# Fitting a nanobody to a Gnk2-homologous domain

A protein surface that mixes exposed hydrophobic side chains with charges of both signs poses an awkward problem. A binder has to cover the nonpolar parts without stranding a charge or a backbone polar group away from water. The Gnk2-homologous domain of cysteine-rich receptor-like protein kinase 8 from Arabidopsis thaliana presented such a surface to a 117-residue nanobody.

Target sequence: FYLNHDCPNRTTYSSNSTYSTNLKTLLSSFASRNASYSTGFQNIRAGQTPDRVTGLFLCRGDLSPEVCSNCVAFSVNESLTRCPNQREAVFYYEECILRYSHKNF

Starting nanobody: QVQLQESGGGLVQAGGSLRLSCKASGISLRTYEVTWYRQAPGKERELVALILSKGYAMTVDSVKGRFTISRDNVQNTVYLEMNNLKPEDTAVYYCNADRRGTDDNYWGQGTQVTVSS

In silico complex, binder last:
């Protein structure tokens, strides 16, 4: 289940910025029915430099697509409430990890 | 100056094993998240494994049970132990070290892994 998260307050963004739009686009794609839950991994980018967001999710490899999708969707919602306006965050659970940043990884 | 140096690649027969090393200088990897990536010719770079500073580690499904990522803070090195190698594992392997809340994001130059059938 939930293990921890980290979203340093030093690297923030404005709620109405291009970065904000790109992050919402990226997080929406992870929560969509088209995400790669059967493979358990997706690493994507949204937007263009200097406002590009890089993100990934990774599910434990022994999980069903349903368990993976539930963990990822839950972590997306948690990032919106626990890490408002931070450019980068990681959320990690026993089942999956969600990570995003303005840095390329 | 910060440098990540990958090593341990090479040519190996299918079913064989290799251990890759990502050794850092100029930083202490203890507080960094380290990720191994690979890139085959003509393909996009893909994540293989990650290890967080607090020891949480995970691998992608395609290498589950075959690859293990680990950290040795005394040697300032992160390892990728690769067992039961397959031709589809052939790629250049890169390590990335990242620390959230800073500008720190470093890449190595890569090490070639070639698995022959």
């Amino acid at each position: 289940f939930y293990l921890n998260h980290d979203c340093p307050n030093r690297t923030t963004y404005s709620s109405n910025s291009t970065y904000s739009t790109n992050l919402k686009t990226l997080l929406s794609s992870f929560a969509s029915r088209n995400a790669s839950y059967s493979t358990g991994f997706q690493n994507i980018r949204a937007g263009q430099t200097p406002d590009r967001v890089t993100g990934l999710f990774l599910c434990r490899g022994d999980l069903s697509p349903e368990v993976c999708s539930n963990c990822v969707a839950f972590s997306v919602n948690e990032s919106l409430t626990r890490c408002p306006n931070q450019r980068e965050a990681v959320f990690y659970y026993e089942e999956c990890i969600l990570r995003y940043s303005h840095k390329n990884f | 100056q910060v440098q990540l140096q990958e090593s341990g690649g090479g040519l190996v027969q299918a079913g064989g094993s290799l251990r890759l090393s990502c050794k850092a200088s100029g930083i202490s990897l203890r507080t960094y998240e380290v990720t191994w990536y690979r890139q085959a010719p003509g393909k996009e770079r893909e994540l293989v494994a990650l290890i967080l500073s607090k020891g949480y580690a995970m691998t992608v499904d395609s290498v589950k049970g075959r690859f293990t990522i680990s950290r040795d803070n005394v040697q300032n090195t992160v390892y990728l132990e690769m067992n039961n190698l397959k031709p589809e594992d052939t790629a250049v392997y890169y390590c990335n070290a990242d620390r959230r809340g800073t500008d720190d994001n470093y890449w190595g130059q890569g090490t070639q892994v070639t698995v022959s059938s």

All structures and binding effects described here came from computation rather than experiment. Residues are numbered sequentially along each chain, not by an antibody convention. Each mutant was built from and compared with the best design so far, called the parent.

At the start, the binder's CDR2 lay on a hydrophobic patch around target Y92 and I97. CDR1 reached target R99, and CDR3 ran past target D6, E88 and K103.

## 1. E33H

The E33H variant was predicted to be severely impaired in binding. In the parent, this CDR1 glutamate formed a salt bridge with target R99, which a mostly neutral histidine cannot reproduce. That pairing may have mattered in this parent, but the mutant could not be placed reliably on the target, so its own contacts were unknown.

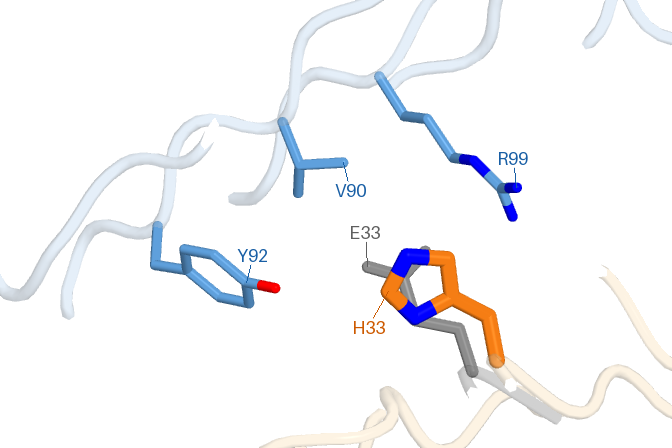
E33H near target V90, Y92 and R99, with the old side chain gray, the new one orange and target residues blue. In every panel, a dashed line is a polar contact in that particular model; the description keeps to bonds found in a majority of the models.

## 2. E33S, L52I, R100Y

According to the prediction, E33S, L52I and R100Y made the binder far worse at holding the target. Serine removed the charge facing target R99, isoleucine reshaped a CDR2 contact with target Y92 and I97, and tyrosine replaced the CDR3 arginine paired with target D6. No dependable complex emerged, and the effects could not be separated.

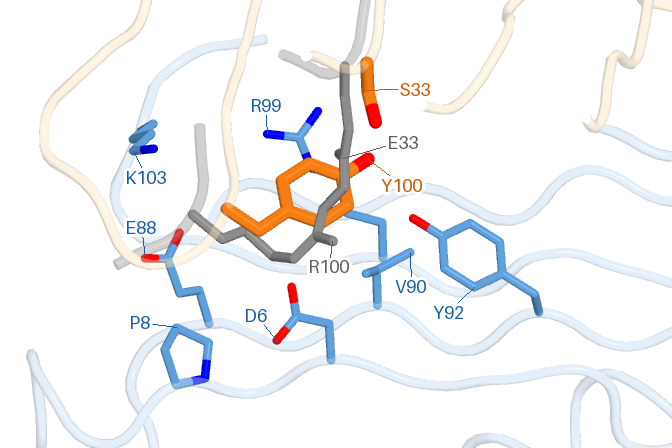
R100Y and E33S with target D6, P8, E88, V90, Y92, R99 and K103.

## 3. G101E

The G101E variant's modelled grip was much looser than before. The backbone of this CDR3 glycine had hydrogen-bonded to target E88. Glycine fits tight spaces and adopts backbone angles that other residues resist, so adding a side chain may have disturbed the loop, although no trustworthy structure confirmed this.

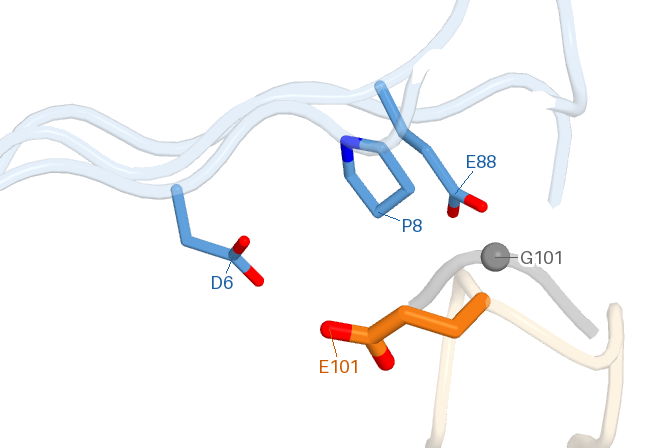
G101E, overlaid on the parent's pose, beside target D6, P8 and E88.

## 4. L50R, Y56I, T59I

For L50R, Y56I and T59I in CDR2, the computed verdict was far worse binding, with no settled pose. Arginine put a charge where leucine had rested on target I97. Isoleucine at 56 removed a tyrosine that lay against target L3, Y92 and I97 and hydrogen-bonded to the backbone of target Y93. Either could have been costly, whereas binder T59 had only grazed target L58.

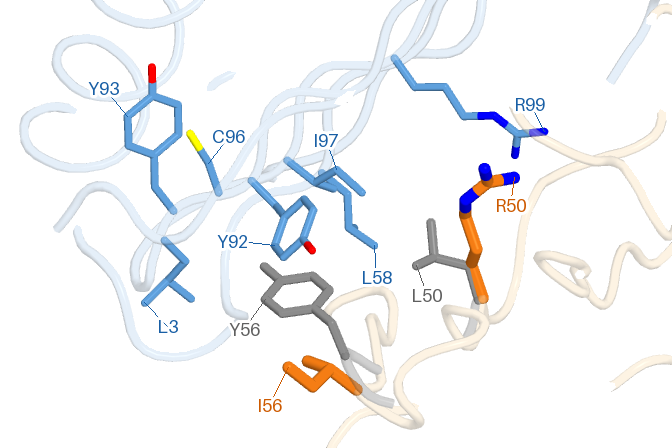
Y56I and L50R, overlaid on the parent's pose, among target L3, L58, Y92, Y93, C96, I97 and R99.

## 5. T35D, L52F, G101Y, N105Q

The binder was changed by T35D, L52F, G101Y and N105Q, and a large predicted impairment followed. Aspartate in CDR1 offered a charge near target R99, phenylalanine added bulk by target Y92 and I97, and glutamine lengthened a CDR3 residue touching target K103. The arrangement was unresolved, but losing binder G101 again was a plausible cause.

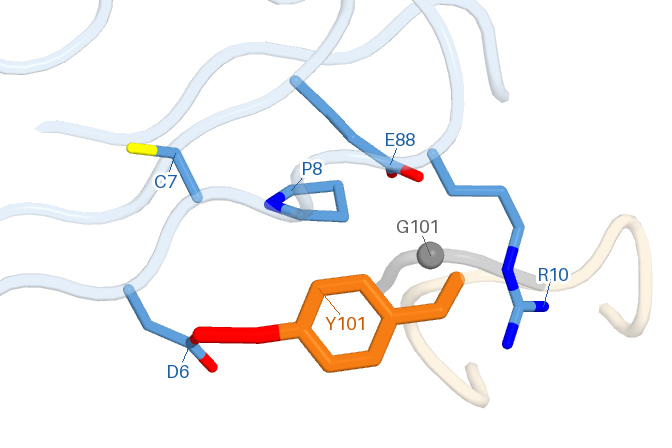
G101Y with target D6, C7, P8, R10 and E88.

## 6. D98G, G101S

Placed in the parent, D98G and G101S shifted predicted binding sharply for the worse. Binder D98, in CDR3, had formed salt bridges with target R99 and K103 despite lying near the acidic target E88. Glycine could supply neither. Because both positions changed and the pose was uncertain, this did not establish whether even a small serine was too much at 101.

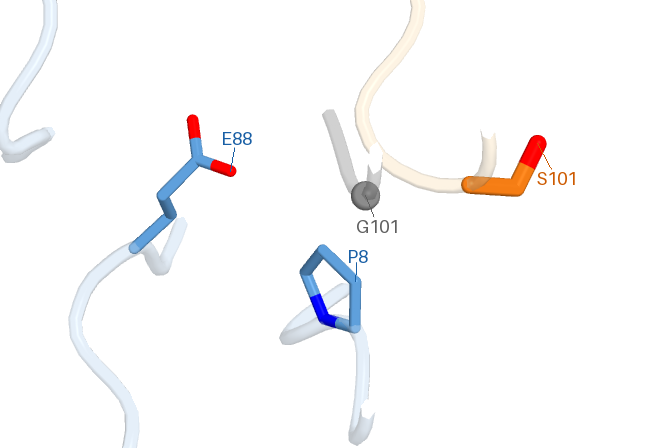
G101S beside target P8 and E88.

## 7. E33L, D98N, G101K

Predicted binding of the E33L, D98N and G101K variant was heavily impaired. Both binder carboxylates that had paired with target R99 were gone. Lysine at 101 might seem a natural partner for target E88, but the parent's bond there used the backbone, and no credible model showed a new charge pair.

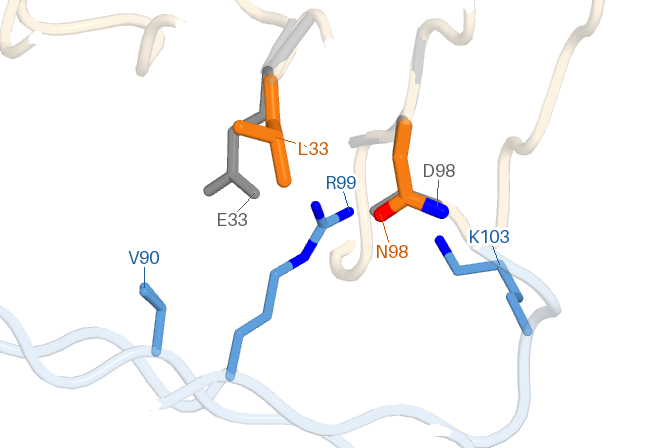
D98N and E33L, overlaid on the parent's pose, with target V90, R99 and K103.

## 8. E33Q, Y56F, D98W, G101L

By the calculation, E33Q, Y56F, D98W and G101L left the binder much less able to hold the target. The same acids were neutralized and the glycine again replaced. Phenylalanine kept the ring at 56 but lacked the hydroxyl available for bonding to the backbone of target Y93. Without a firm pose, no individual cause could be assigned.

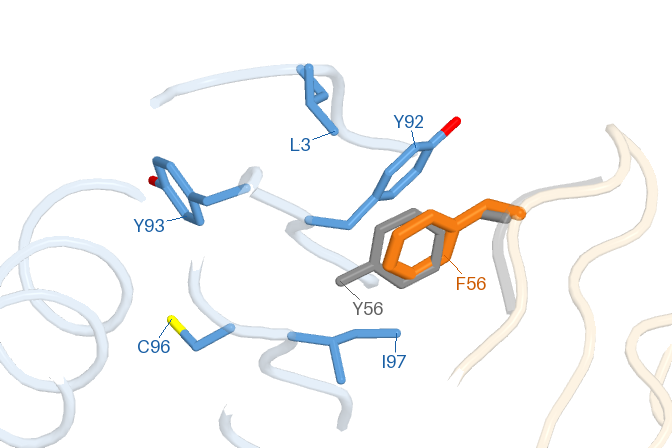
Y56F, overlaid on the parent's pose, with target L3, Y92, Y93, C96 and I97.

## 9. Y56F, R99L, T102S, N105S

With Y56F, R99L, T102S and N105S, the expected grip was far looser and the placement unclear. Binder R99 and T102 had hydrogen-bonded to target K103 through their backbones, while binder N105 leaned on it. Backbone bonds can survive substitution, so their loss was not a given. Altered CDR3 shape or the missing tyrosine hydroxyl might have been responsible.

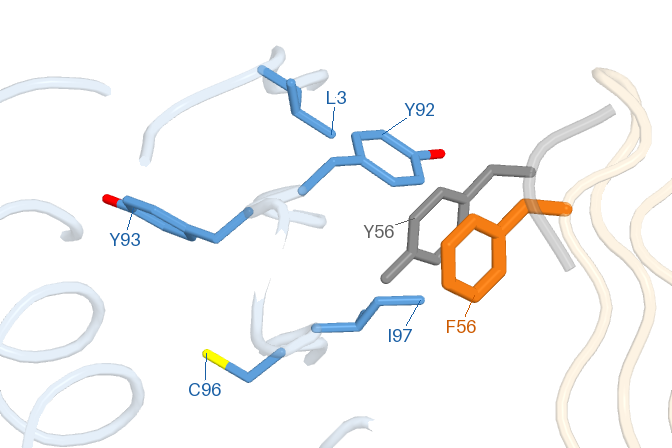
Y56F among target L3, Y92, Y93, C96 and I97.

## 10. L52A, N105D

The predicted verdict on L52A and N105D was worse binding. Alanine is too short to cover target Y92 and I97 as leucine had, which may have left a gap. Aspartate could in principle have paired with target K103, but the modelling gave no secure complex in which to check.

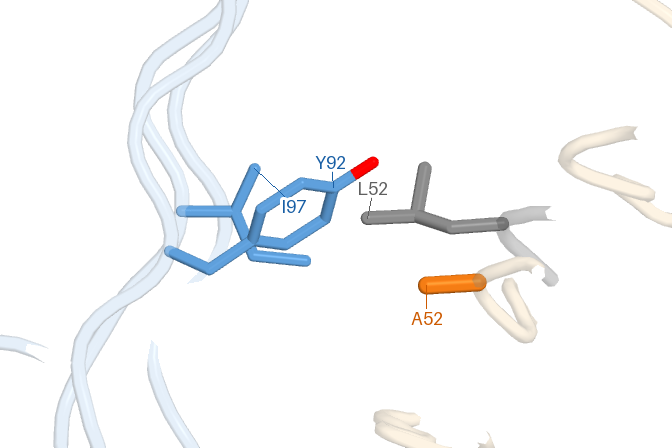
L52A facing target Y92 and I97.

## 11. Y56M, T59V, D98E

Introducing Y56M, T59V and D98E led to a large computed loss of binding. Methionine offered neither a ring nor a hydroxyl to the target Y92 patch, and valine altered a marginal contact with target L58. Glutamate kept the charge at 98 but lengthened its reach, possibly misaligning it with target R99 and K103. The pose was too uncertain to distinguish these explanations.

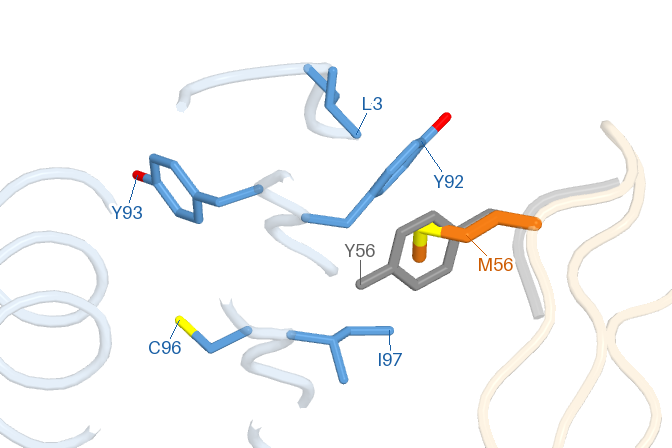
Y56M, overlaid on the parent's pose, with target L3, Y92, Y93, C96 and I97.

## 12. E33D, T35Y, Y56H, R100L

Together, E33D, T35Y, Y56H and R100L shifted predicted binding favorably, and this mutant became the parent. Binder Y35 lay against target R99, which threonine had hardly reached. Binder L100 kept arginine's packing on target D6, P8, E88, A89 and V90. It gave up the salt bridge to target D6 but also removed a positive charge near target R99.

There were other losses. The shorter binder D33 no longer paired with target R99, and binder H56 retained only the contact with target Y92. Better packing and less repulsion around target R99 may have outweighed these, though no substitution was isolated.

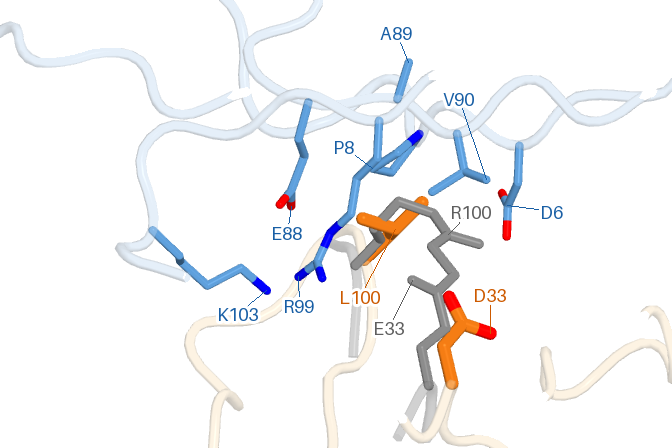
R100L and E33D with target D6, P8, E88, A89, V90, R99 and K103.

## 13. L100N

Binding by the L100N variant was predicted to be impaired. Asparagine hydrogen-bonded to the side chain and backbone of target D6 and still touched target P8 and V90, but lost the packing on target E88 and A89. Binder L52 and H56 also lost contacts with target I97 and Y92, respectively. New hydrogen bonds apparently did not repay the loss of nonpolar coverage, perhaps because they merely replaced bonds to water.

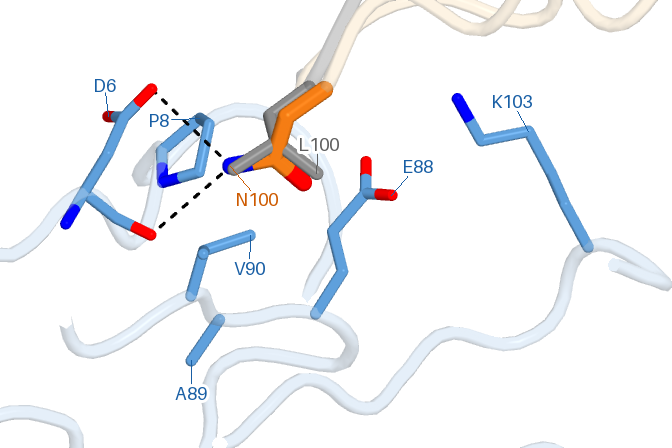
L100N with target D6, P8, E88, A89, V90 and K103.

## 14. H56Y

According to the prediction, H56Y made the binder better at holding the target, and it was carried forward. Where histidine had touched only target Y92, the restored tyrosine lay against target Y92, Y93 and I97 and hydrogen-bonded to the backbones of target Y93 and C96. Its larger ring and polar tip seemed to suit a hydrophobic patch edged by exposed backbone. Mutant 12 had therefore probably advanced despite its histidine.

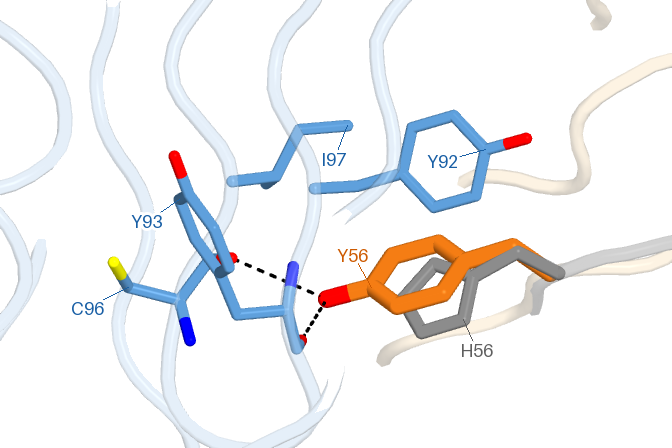
H56Y with target Y92, Y93, C96 and I97.

## 15. D33H, T59L, N96S

The modelled grip of the D33H, T59L and N96S variant was tighter than before, making it the next parent. Binder H33 hydrogen-bonded to target D6, whereas aspartate had held no stable contact. Binder L59 still only brushed target L58, and binder S96 in CDR3 lost asparagine's faint contact with target R99.

The new hydrogen bond was a plausible but unproven contributor. Histidine at 33 had fared badly in mutant 1, but there it displaced a salt bridge and had different neighbors at 35 and 100.

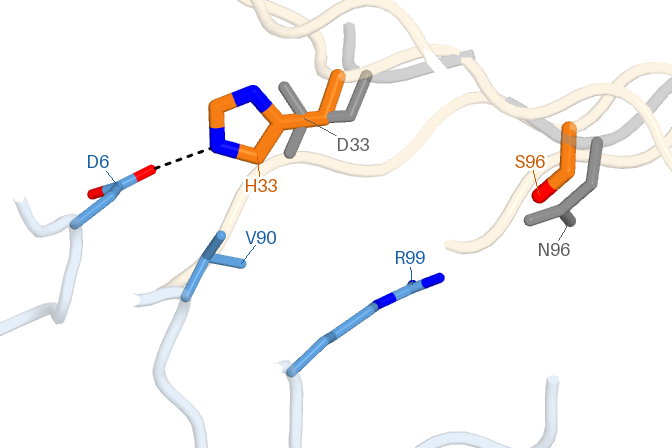
D33H and N96S with target D6, V90 and R99.

## 16. T31I, Y35T, L59T, T102S

For T31I, Y35T, L59T and T102S, the computed result was far worse binding and no reliable pose. In the parent, binder Y35 both packed against and hydrogen-bonded to target R99, so shortening it was a likely cost. Binder positions 31 and 59 had made little or no contact. However, T102S, beside target K103, had also appeared in mutant 9 and could not be excluded.

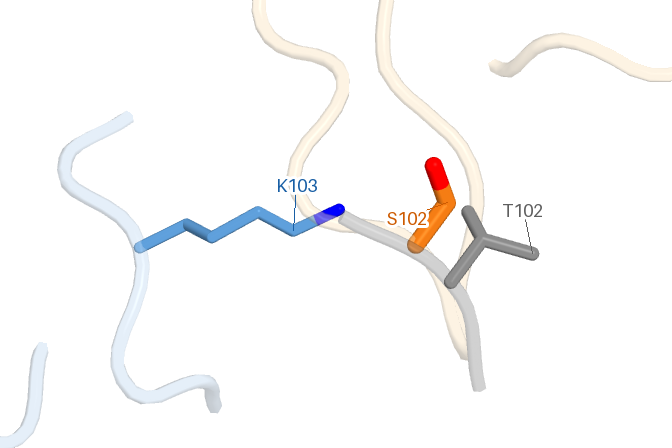
T102S beside target K103.

## 17. L100S, N105G

The binder received L100S and N105G, and a severe predicted impairment followed. Serine was too small to match leucine's coverage from target P8 to V90. Glycine removed a side chain that had rested on target K103, at a position hydrogen-bonded to the backbone of target N104. Lost packing was a reasonable inference, though the complex could not be modelled with confidence.

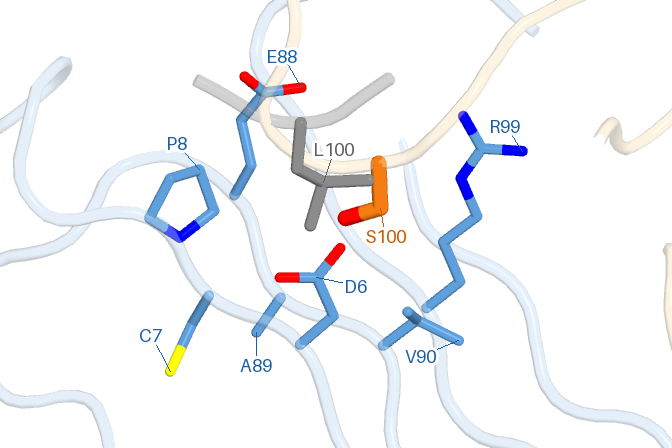
L100S with target D6, C7, P8, E88, A89, V90 and R99.

## 18. T102N, N105I

In the parent, T102N and N105I moved predicted binding in a favorable direction, and both were kept. Binder N102 preserved the backbone hydrogen bond to target K103. Binder I105 gave up the bond to target N104 but packed against both target K103 and F105, while binder D104 lost its backbone bond to target K103. Isoleucine may have suited the lysine's hydrocarbon stem and the neighboring ring, although the substitutions were not tested separately.

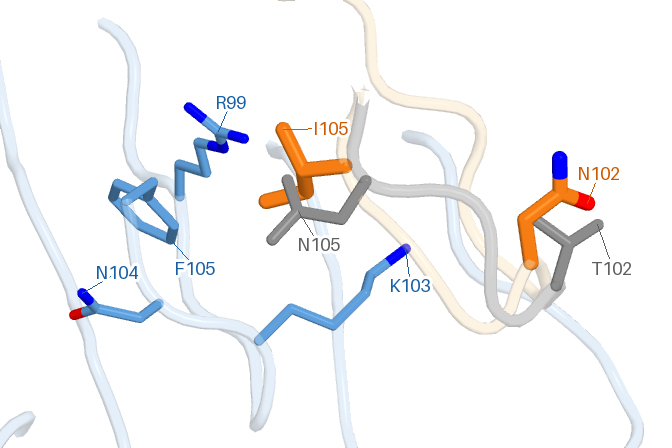
N105I and T102N with target R99, K103, N104 and F105.

## What the target asked of a binder

Mutant 18 was the best design overall, with a confidently modelled interface and far better predicted binding than the start. It carried the net substitutions E33H, T35Y, T59L, N96S, R100L, T102N and N105I.

Final nanobody: QVQLQESGGGLVQAGGSLRLSCKASGISLRTYHVYWYRQAPGKERELVALILSKGYAMLVDSVKGRFTISRDNVQNTVYLEMNNLKPEDTAVYYCSADRLGNDDIYWGQGTQVTVSS

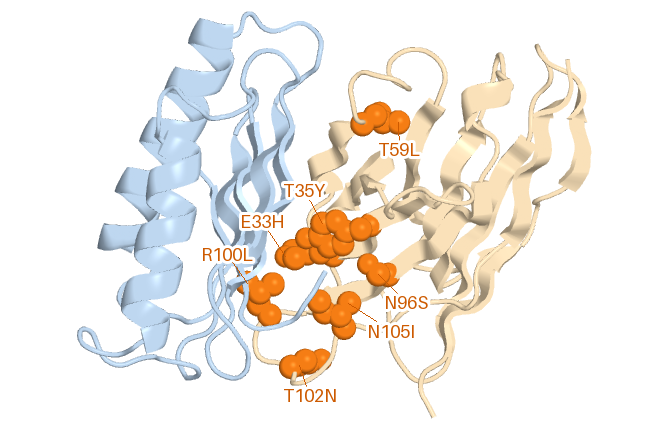
The final complex, with the target pale blue, the binder pale orange and side chains that differ from the start shown as orange spheres.

The predictions favored hydrophobic coverage with polar groups at its edges. The clearest evidence, from single substitutions, supported binder Y56 over histidine on the target Y92 and I97 patch, binder L100 over asparagine against target P8 and V90, and binder G101 over glutamate beside target E88.

Less directly, they favored an aromatic Y35 and an acidic D98 on the binder facing target R99, with D98 also pairing with target K103. Binder H33 supplied a hydrogen bond to target D6, and binder I105 covered target K103 and F105. Binder L50, L52 and M58 extended the nonpolar contact in CDR2, while framework L47 and W107 met target F41 and F105, respectively.

The changes to avoid, by these predictions, were adding a side chain at binder 101, replacing the tyrosine at 56, and putting a small polar residue at 100. Altering binder D98 or the CDR2 leucines also looked risky, although those substitutions were only ever seen in combination with others.